The surface this binder covers is mostly helical, with exposed aliphatic and aromatic side chains set among polar and charged ones. It belongs to a Tc1-like transposase DDE domain-containing protein, and a 70-residue minibinder lays two helices across it. Every structure and outcome here comes from computational prediction rather than measurement.

The target sequence: MEDVLEVYSRPYDETRPVVCMDEKPVQLLAEAREGITSKKTGIRYQDNEYVRNGTCSIFLFTEPLAGWRYTEAKEQRTRIDWAGSIKWLIDEQYPTAEQVILVCDNLNTHNVASLYEAFPPDEALRLAKRLEIHHTPKHGSWLDIAEIELSALGNQCLAKRRISNVKELNEELAAWNTERNASQKGVNWQFTTDDARIKLKHLYPILNF

The starting binder: QMTEEELAEEEDELEEIYEQLKRISDAMEENGNDDSEAYDEVLELQYNTTLAIIRTYQERNRVREAARQQ

Co-folded model of the target and the binder:
Amino acid sequence: MEDVLEVYSRPYDETRPVVCMDEKPVQLLAEAREGITSKKTGIRYQDNEYVRNGTCSIFLFTEPLAGWRYTEAKEQRTRIDWAGSIKWLIDEQYPTAEQVILVCDNLNTHNVASLYEAFPPDEALRLAKRLEIHHTPKHGSWLDIAEIELSALGNQCLAKRRISNVKELNEELAAWNTERNASQKGVNWQFTTDDARIKLKHLYPILNF
Amino acid sequence: QMTEEELAEEEDELEEIYEQLKRISDAMEENGNDDSEAYDEVLELQYNTTLAIIRTYQERNRVREAARQQ
């Protein structure tokens, strides 16, 4: 049995929440031109041309069985950035949990060494004792739940917008977090294998036309 | 009330459904249809199917543990 599969098979335990995380790079876009005024007519034309304005990273955390997610954009995705997100997760989101069971990919920042790089040894040890890390297999597997949520974020939040800086992005992310958490409170206990089969069948006519 | 064998069959079917949904979403991405309502529906179905897989594995574990009390 794969390591992450064993984690998902554990009975639900609110003192040991299973939290999935992943990161997504985002290209920031700034408006490049102010406007063009015709000398012949005096009419101003505005060109909506955009230029690249750097990149940032979205960190996503989700407790799938609770229907909860949180996202935050950071300018980089360093060991210190990851460690800071972990401290927030443990101390702010799950202050009373005995441990947080973290499922994430095997990026070189995703381990306890990053805590020791970011924090004094006493603090890093405190956080490390509150954390159980499990790494997902390669991408595209159903085991990578955070990746599925990042795809939803991309379609629901980012596809309709041109965002120029991290602050603006975090405002959009906060709105998305609130709306999605409100619409997905709790687990859909009535979603069955039959429901999945029926809904899949209804997709095939759409794809074949 | 399902047996461990019946739950294992459910797990296999749900995982196959997920794989088909993944192929559909990949095709939509390749064709530039990844900002449509249909794409959002496929992603939501992937998510719900994933939760169903998790719940089935949890139930199978519960059934296995109950059998060990004999």

Does N48E help predicted binding, hurt it, or leave it alone? It helps. On the binder's second helix, the glutamate still rests against target F191 and adds a salt bridge to target K199. Either its charge or its longer reach could be responsible. N48E enters the parent sequence, the best design so far, on which each new design is built.

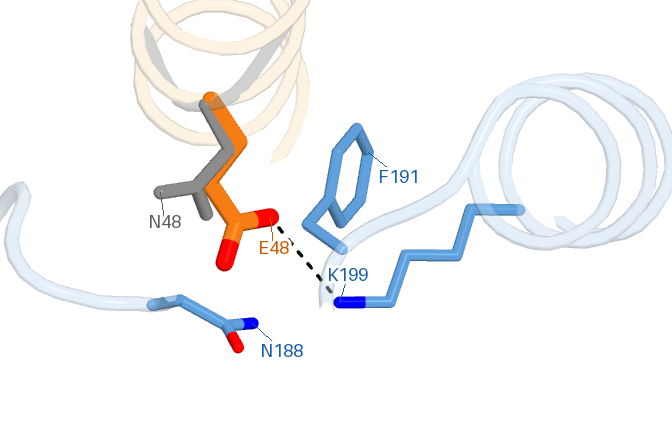
N48E beside target N188, F191 and K199, with the old side chain gray, the new one orange and target residues blue. In every panel, a dashed line is a polar contact in that particular model; the text goes by what most predictions agree on, which may be fewer bonds.

With Y18N/S36H, would you expect a stronger or weaker binder? Far weaker, in the prediction. On the first helix, Y18 lies against target S141, W142 and I148, whereas asparagine keeps only W142. Binder loop residue 36 merely grazes the target before and after. Lost packing may contribute, but the mutations cannot be judged separately, and neither is kept.

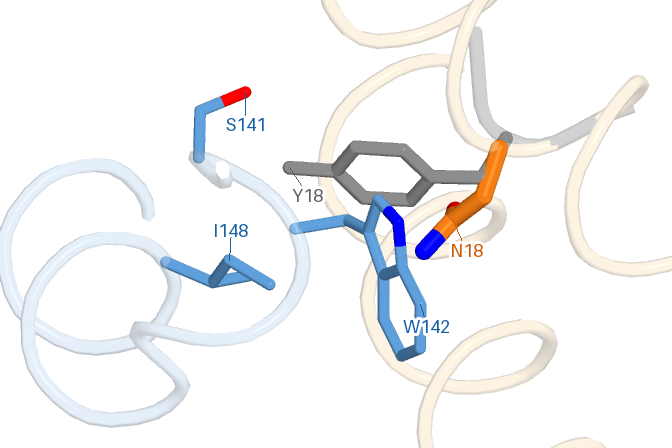
Y18N with target S141, W142 and I148.

How is modelled binding affected by D40G/Q46M? Positively. On the second helix, glycine gives up the hydrogen bonds of D40 to target N155 and Q156, while the backbone of binder D34 gains one to N155. Residue 46 only brushes target I148 either way. Perhaps glycine lets the nearby loop settle, or methionine better suits a nonpolar neighbor. Both join the parent sequence.

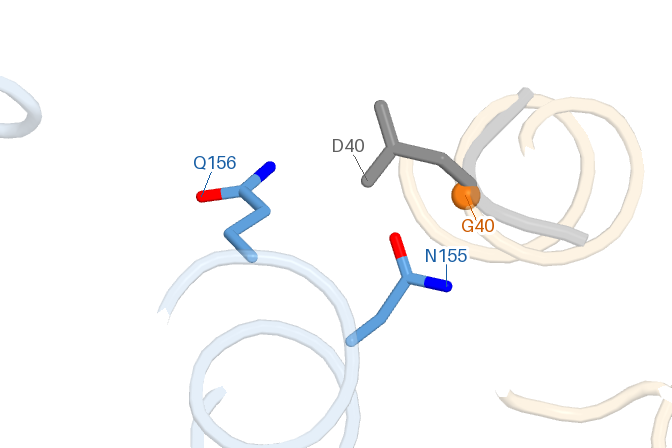
D40G with target N155 and Q156.

In short, what is the expected effect of Y18F/D26R/L43V? It is expected to enhance binding. F18 keeps the tyrosine's contacts with target S141, W142 and I148, and V43 keeps the leucine's with target S151 and A152. R26, on the first helix, just reaches target E147. Shedding a hydroxyl or some bulk may improve the fit, though the contacts offer no clear explanation. All three are carried forward.

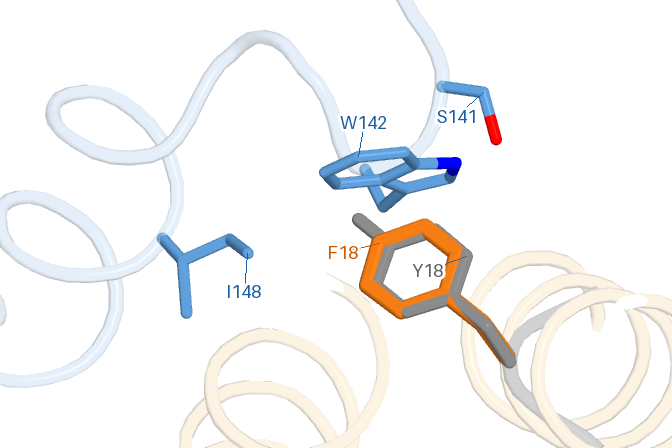
Y18F with target S141, W142 and I148.

Is the effect of E48M on predicted affinity positive, negative, or null? About null. Methionine loses the salt bridge to target K199 but stays against target F191. This suggests that glutamate's advantage over asparagine need not come from charge, and that a longer side chain along the aromatic ring may be enough. The parent sequence keeps E48.

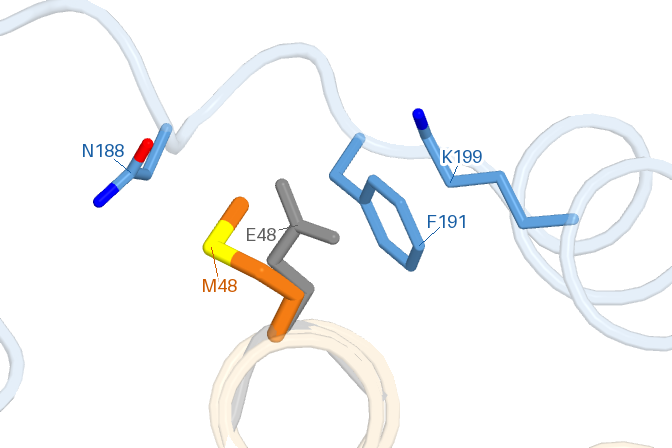
E48M with target N188, F191 and K199.

How would you rate E13I: helpful, harmful, or neutral? Neutral for predicted binding. E13, on the first helix, leans on target T193 and forms a salt bridge with target R197. Isoleucine packs against both, so nonpolar contact may make up for the missing charge pair. It is not adopted.

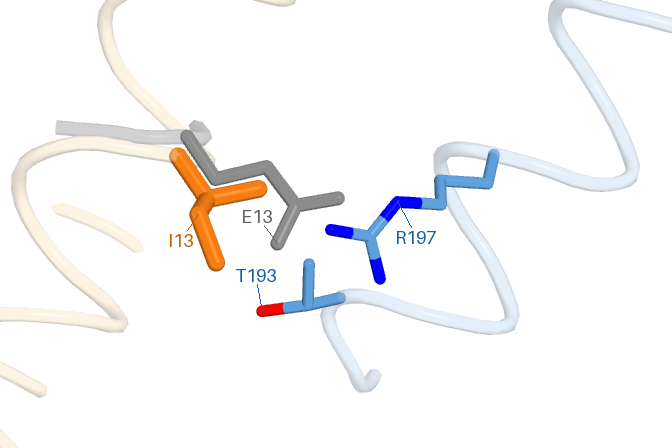
E13I with target T193 and R197.

Would Q20L/Y57R/Q58R give a stronger or weaker binder? A weaker one, as computed. L20 trades a hydrogen bond to target Y204 for contact with target L200, which binder L21 then loses. Late in the second helix, the arginines retain the old contacts and add hydrogen bonds to target S9 and the backbone of target Y8. Extra hydrogen bonds evidently guarantee nothing, and the source of the loss is unclear. The parent sequence stands.

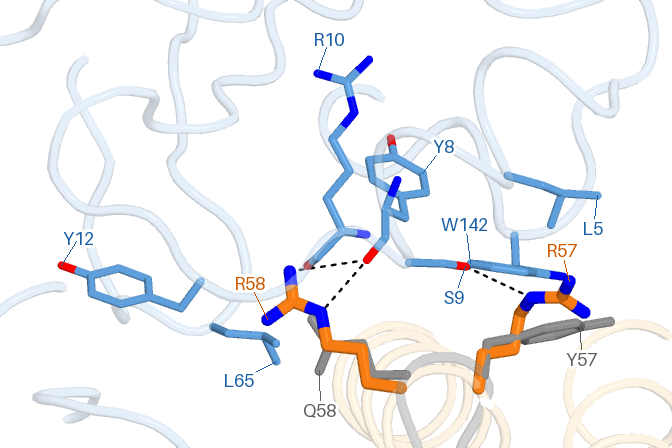
Q58R and Y57R with target residues including L5, Y8, S9, R10 and W142.

How does E10D/V43A affect predicted binding? Negatively. Early in the first helix, the shorter aspartate loses the hydrogen bond from E10 to target T193. Alanine still meets target S151 and A152, but offers less nonpolar surface than valine. Either shortening could account for the decline, and both are set aside.

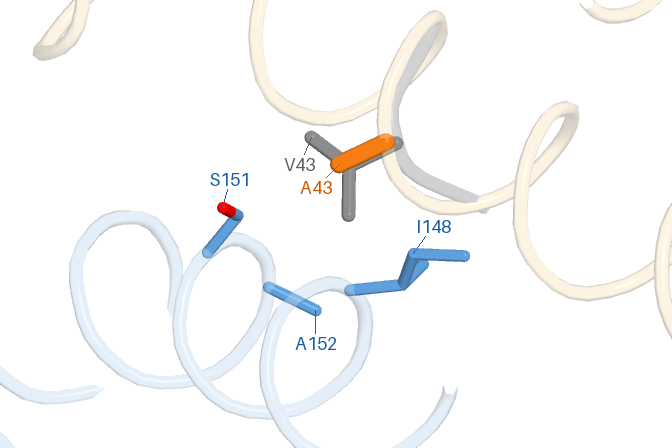
V43A with target I148, S151 and A152.

What effect should we expect from F18Y/K22V/E41D? It is expected to diminish binding. Tyrosine has the same target neighbors as F18, but V22 loses the lysine's faint contact with target S141 and E147, and D41 largely withdraws from target L203. The hydrogen bond from binder E19 to S141 also disappears. These small losses may add up, and the parent sequence is unchanged.

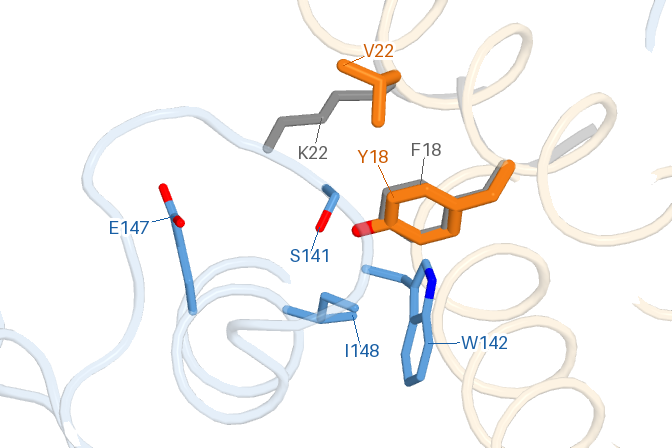
F18Y and K22V with target S141, W142, E147 and I148.

Is E19D/Y57V positive, negative, or null for modelled affinity? Essentially null. Aspartate preserves the hydrogen bond to target S141. Valine stays on target L5 and exchanges the tyrosine's contact with target W142 for target S9, while binder E15 gains a hydrogen bond to W142. A ring at binder position 57 seems dispensable in this setting. Neither mutation is retained.

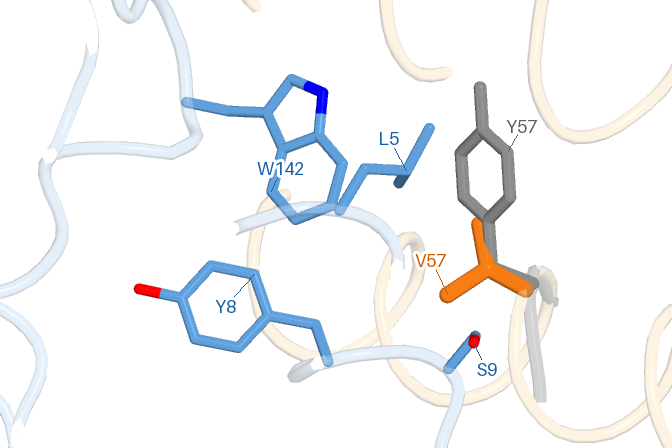
Y57V with target L5, Y8, S9 and W142.

Does L14A/E44L help, hurt, or make no difference? It hurts predicted binding badly. E44, on the second helix, hydrogen-bonds to target Q156 and pairs with the charge of target R180, and leucine can do neither. A14 still touches target T193, with much less bulk than leucine. The lost polar bonds are a plausible cause, although trimming L14 may also matter. Both mutations are dropped.

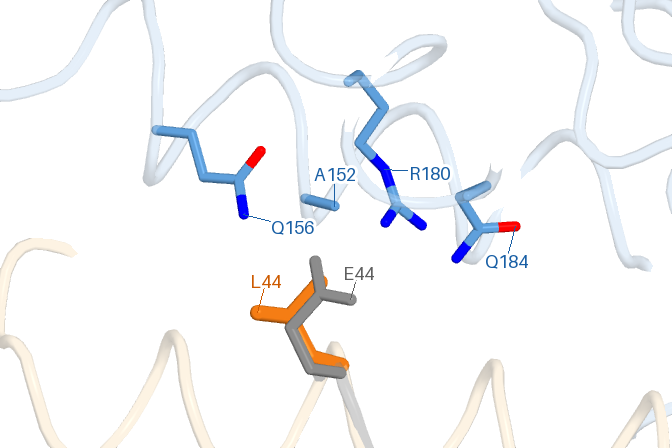
E44L with target A152, Q156, R180 and Q184.

If E15M/L51V/Q58M is made, is the binder stronger or weaker? It is predicted to be weaker. M15 stays against target W142, but V51 scarcely reaches target P64, where leucine sits snugly. M58 gains contact with target P11, Y12 and L65 while giving up the glutamine's hydrogen bond to the backbone of target R10. The added packing apparently does not repay the losses, so the parent sequence stays.

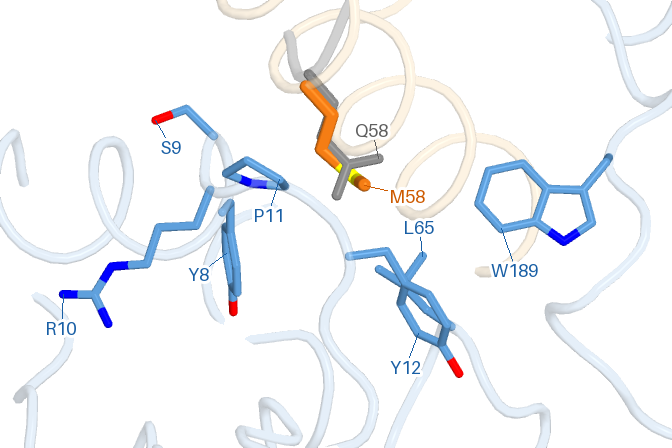
Q58M with target residues including S9, R10, P11, Y12 and L65.

How is computed binding affected by V42W/Y47K/Q58T? Very negatively. The binder can no longer be placed reliably, so only the old contacts can guide us. Y47 hydrogen-bonds to target R69 and Q184 and lies against target E149; lysine would remove the ring and bring a positive charge near that arginine. Tryptophan might crowd target L203 and L207, and threonine might fall short of the backbone of target R10. None is kept.

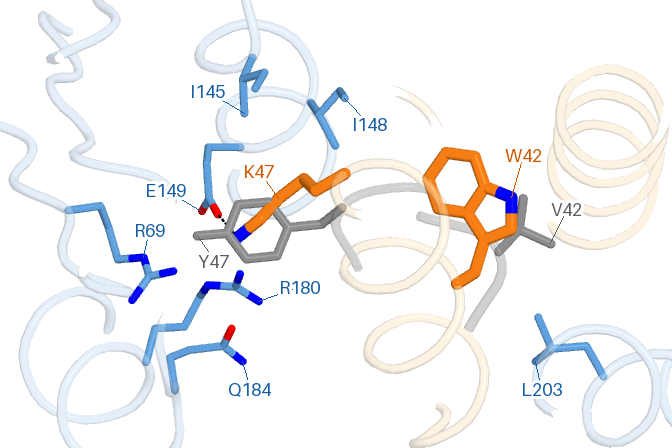
Y47K and V42W with target residues including R69, E149, Q184 and L203.

Briefly, what is F18P/Y57F expected to do to binding? It is expected to have little effect. P18 keeps only target W142 of the ring's partners, and F57 keeps only target L5. Binder E10 and E13 lose their bonds to the target, while binder E19, M46 and Y47 gain packing on target W142, I148 and I145, respectively. Proline usually disturbs a helix, so a compensating shift is possible, and ring loss alone seems unable to explain Y18N/S36H. The parent sequence remains as it is.

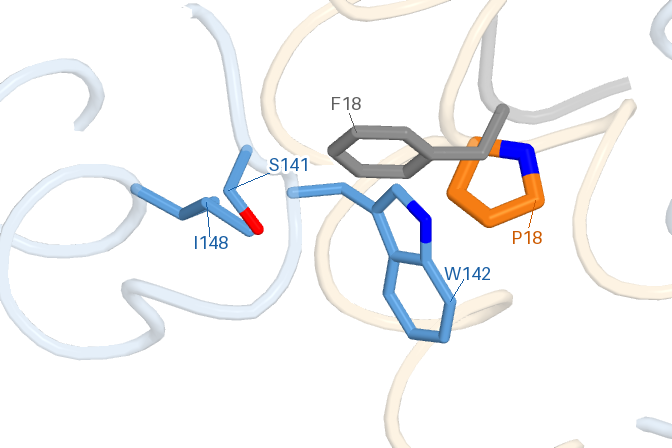
F18P with target S141, W142 and I148.

Is the predicted effect of T50I on affinity positive, negative, or null? Negative. Midway along the second helix, T50 sits against target W142 and I145. Isoleucine keeps both and adds target I148, so the contacts do not explain the decline. The larger side chain may fit poorly, or the threonine hydroxyl may be useful. T50 stays.

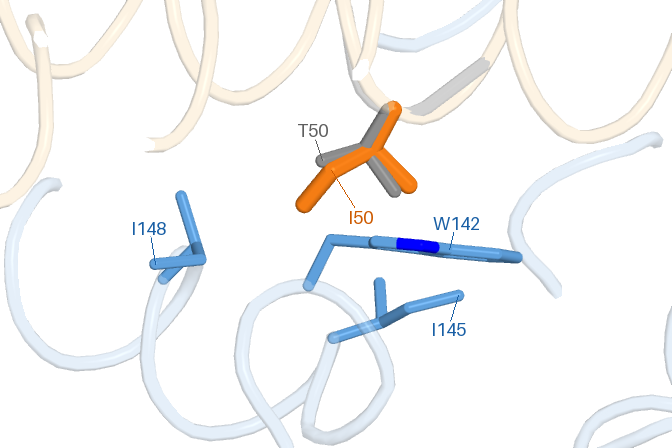
T50I with target W142, I145 and I148.

The best design overall carries Y18F/D26R/D40G/L43V/Q46M/N48E. It is predicted to bind far better than the starting binder, and its interface is modelled with confidence.

Its sequence: QMTEEELAEEEDELEEIFEQLKRISRAMEENGNDDSEAYGEVVELMYETTLAIIRTYQERNRVREAARQQ

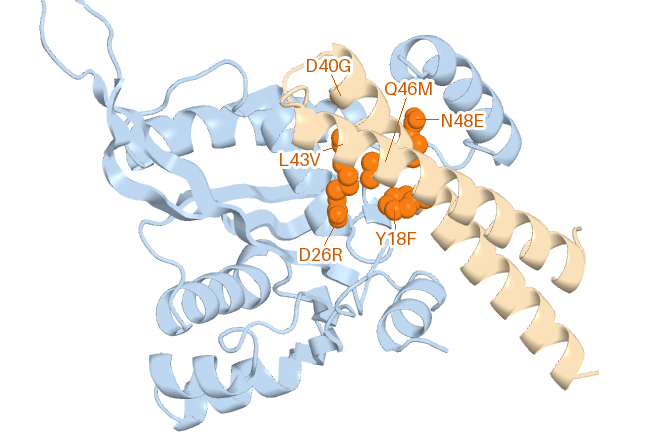
The final complex, with the target pale blue, the binder pale orange and side chains that differ from the start as orange spheres.

What, then, does this target want from a binder? Along the second helix, the predictions favor a glutamate at 44 facing target Q156 and R180, a tyrosine at 47 facing target R69 and Q184, a leucine at 51 on target P64, and a glutamine at 58 reaching the backbone of target R10. Each preference is inferred from combined mutations. Single mutations give firmer lessons: threonine over isoleucine at 50, and glutamate or methionine over asparagine at 48, beside target F191. Glycine at 40, valine at 43 and methionine at 46 are favored as members of their groups.

On the first helix, the favored design sets F18 against target W142 and I148, with E10 and L14 at target T193. Binder positions 13, 19 and 57 accept some variety, and even 18 accepts proline alongside Y57F. The predictions most disfavor the combinations that strip the polar bonds from 44 or 47, or pair asparagine at 18 with histidine at 36. Nor do they reward nonpolar bulk merely because it touches more of the target.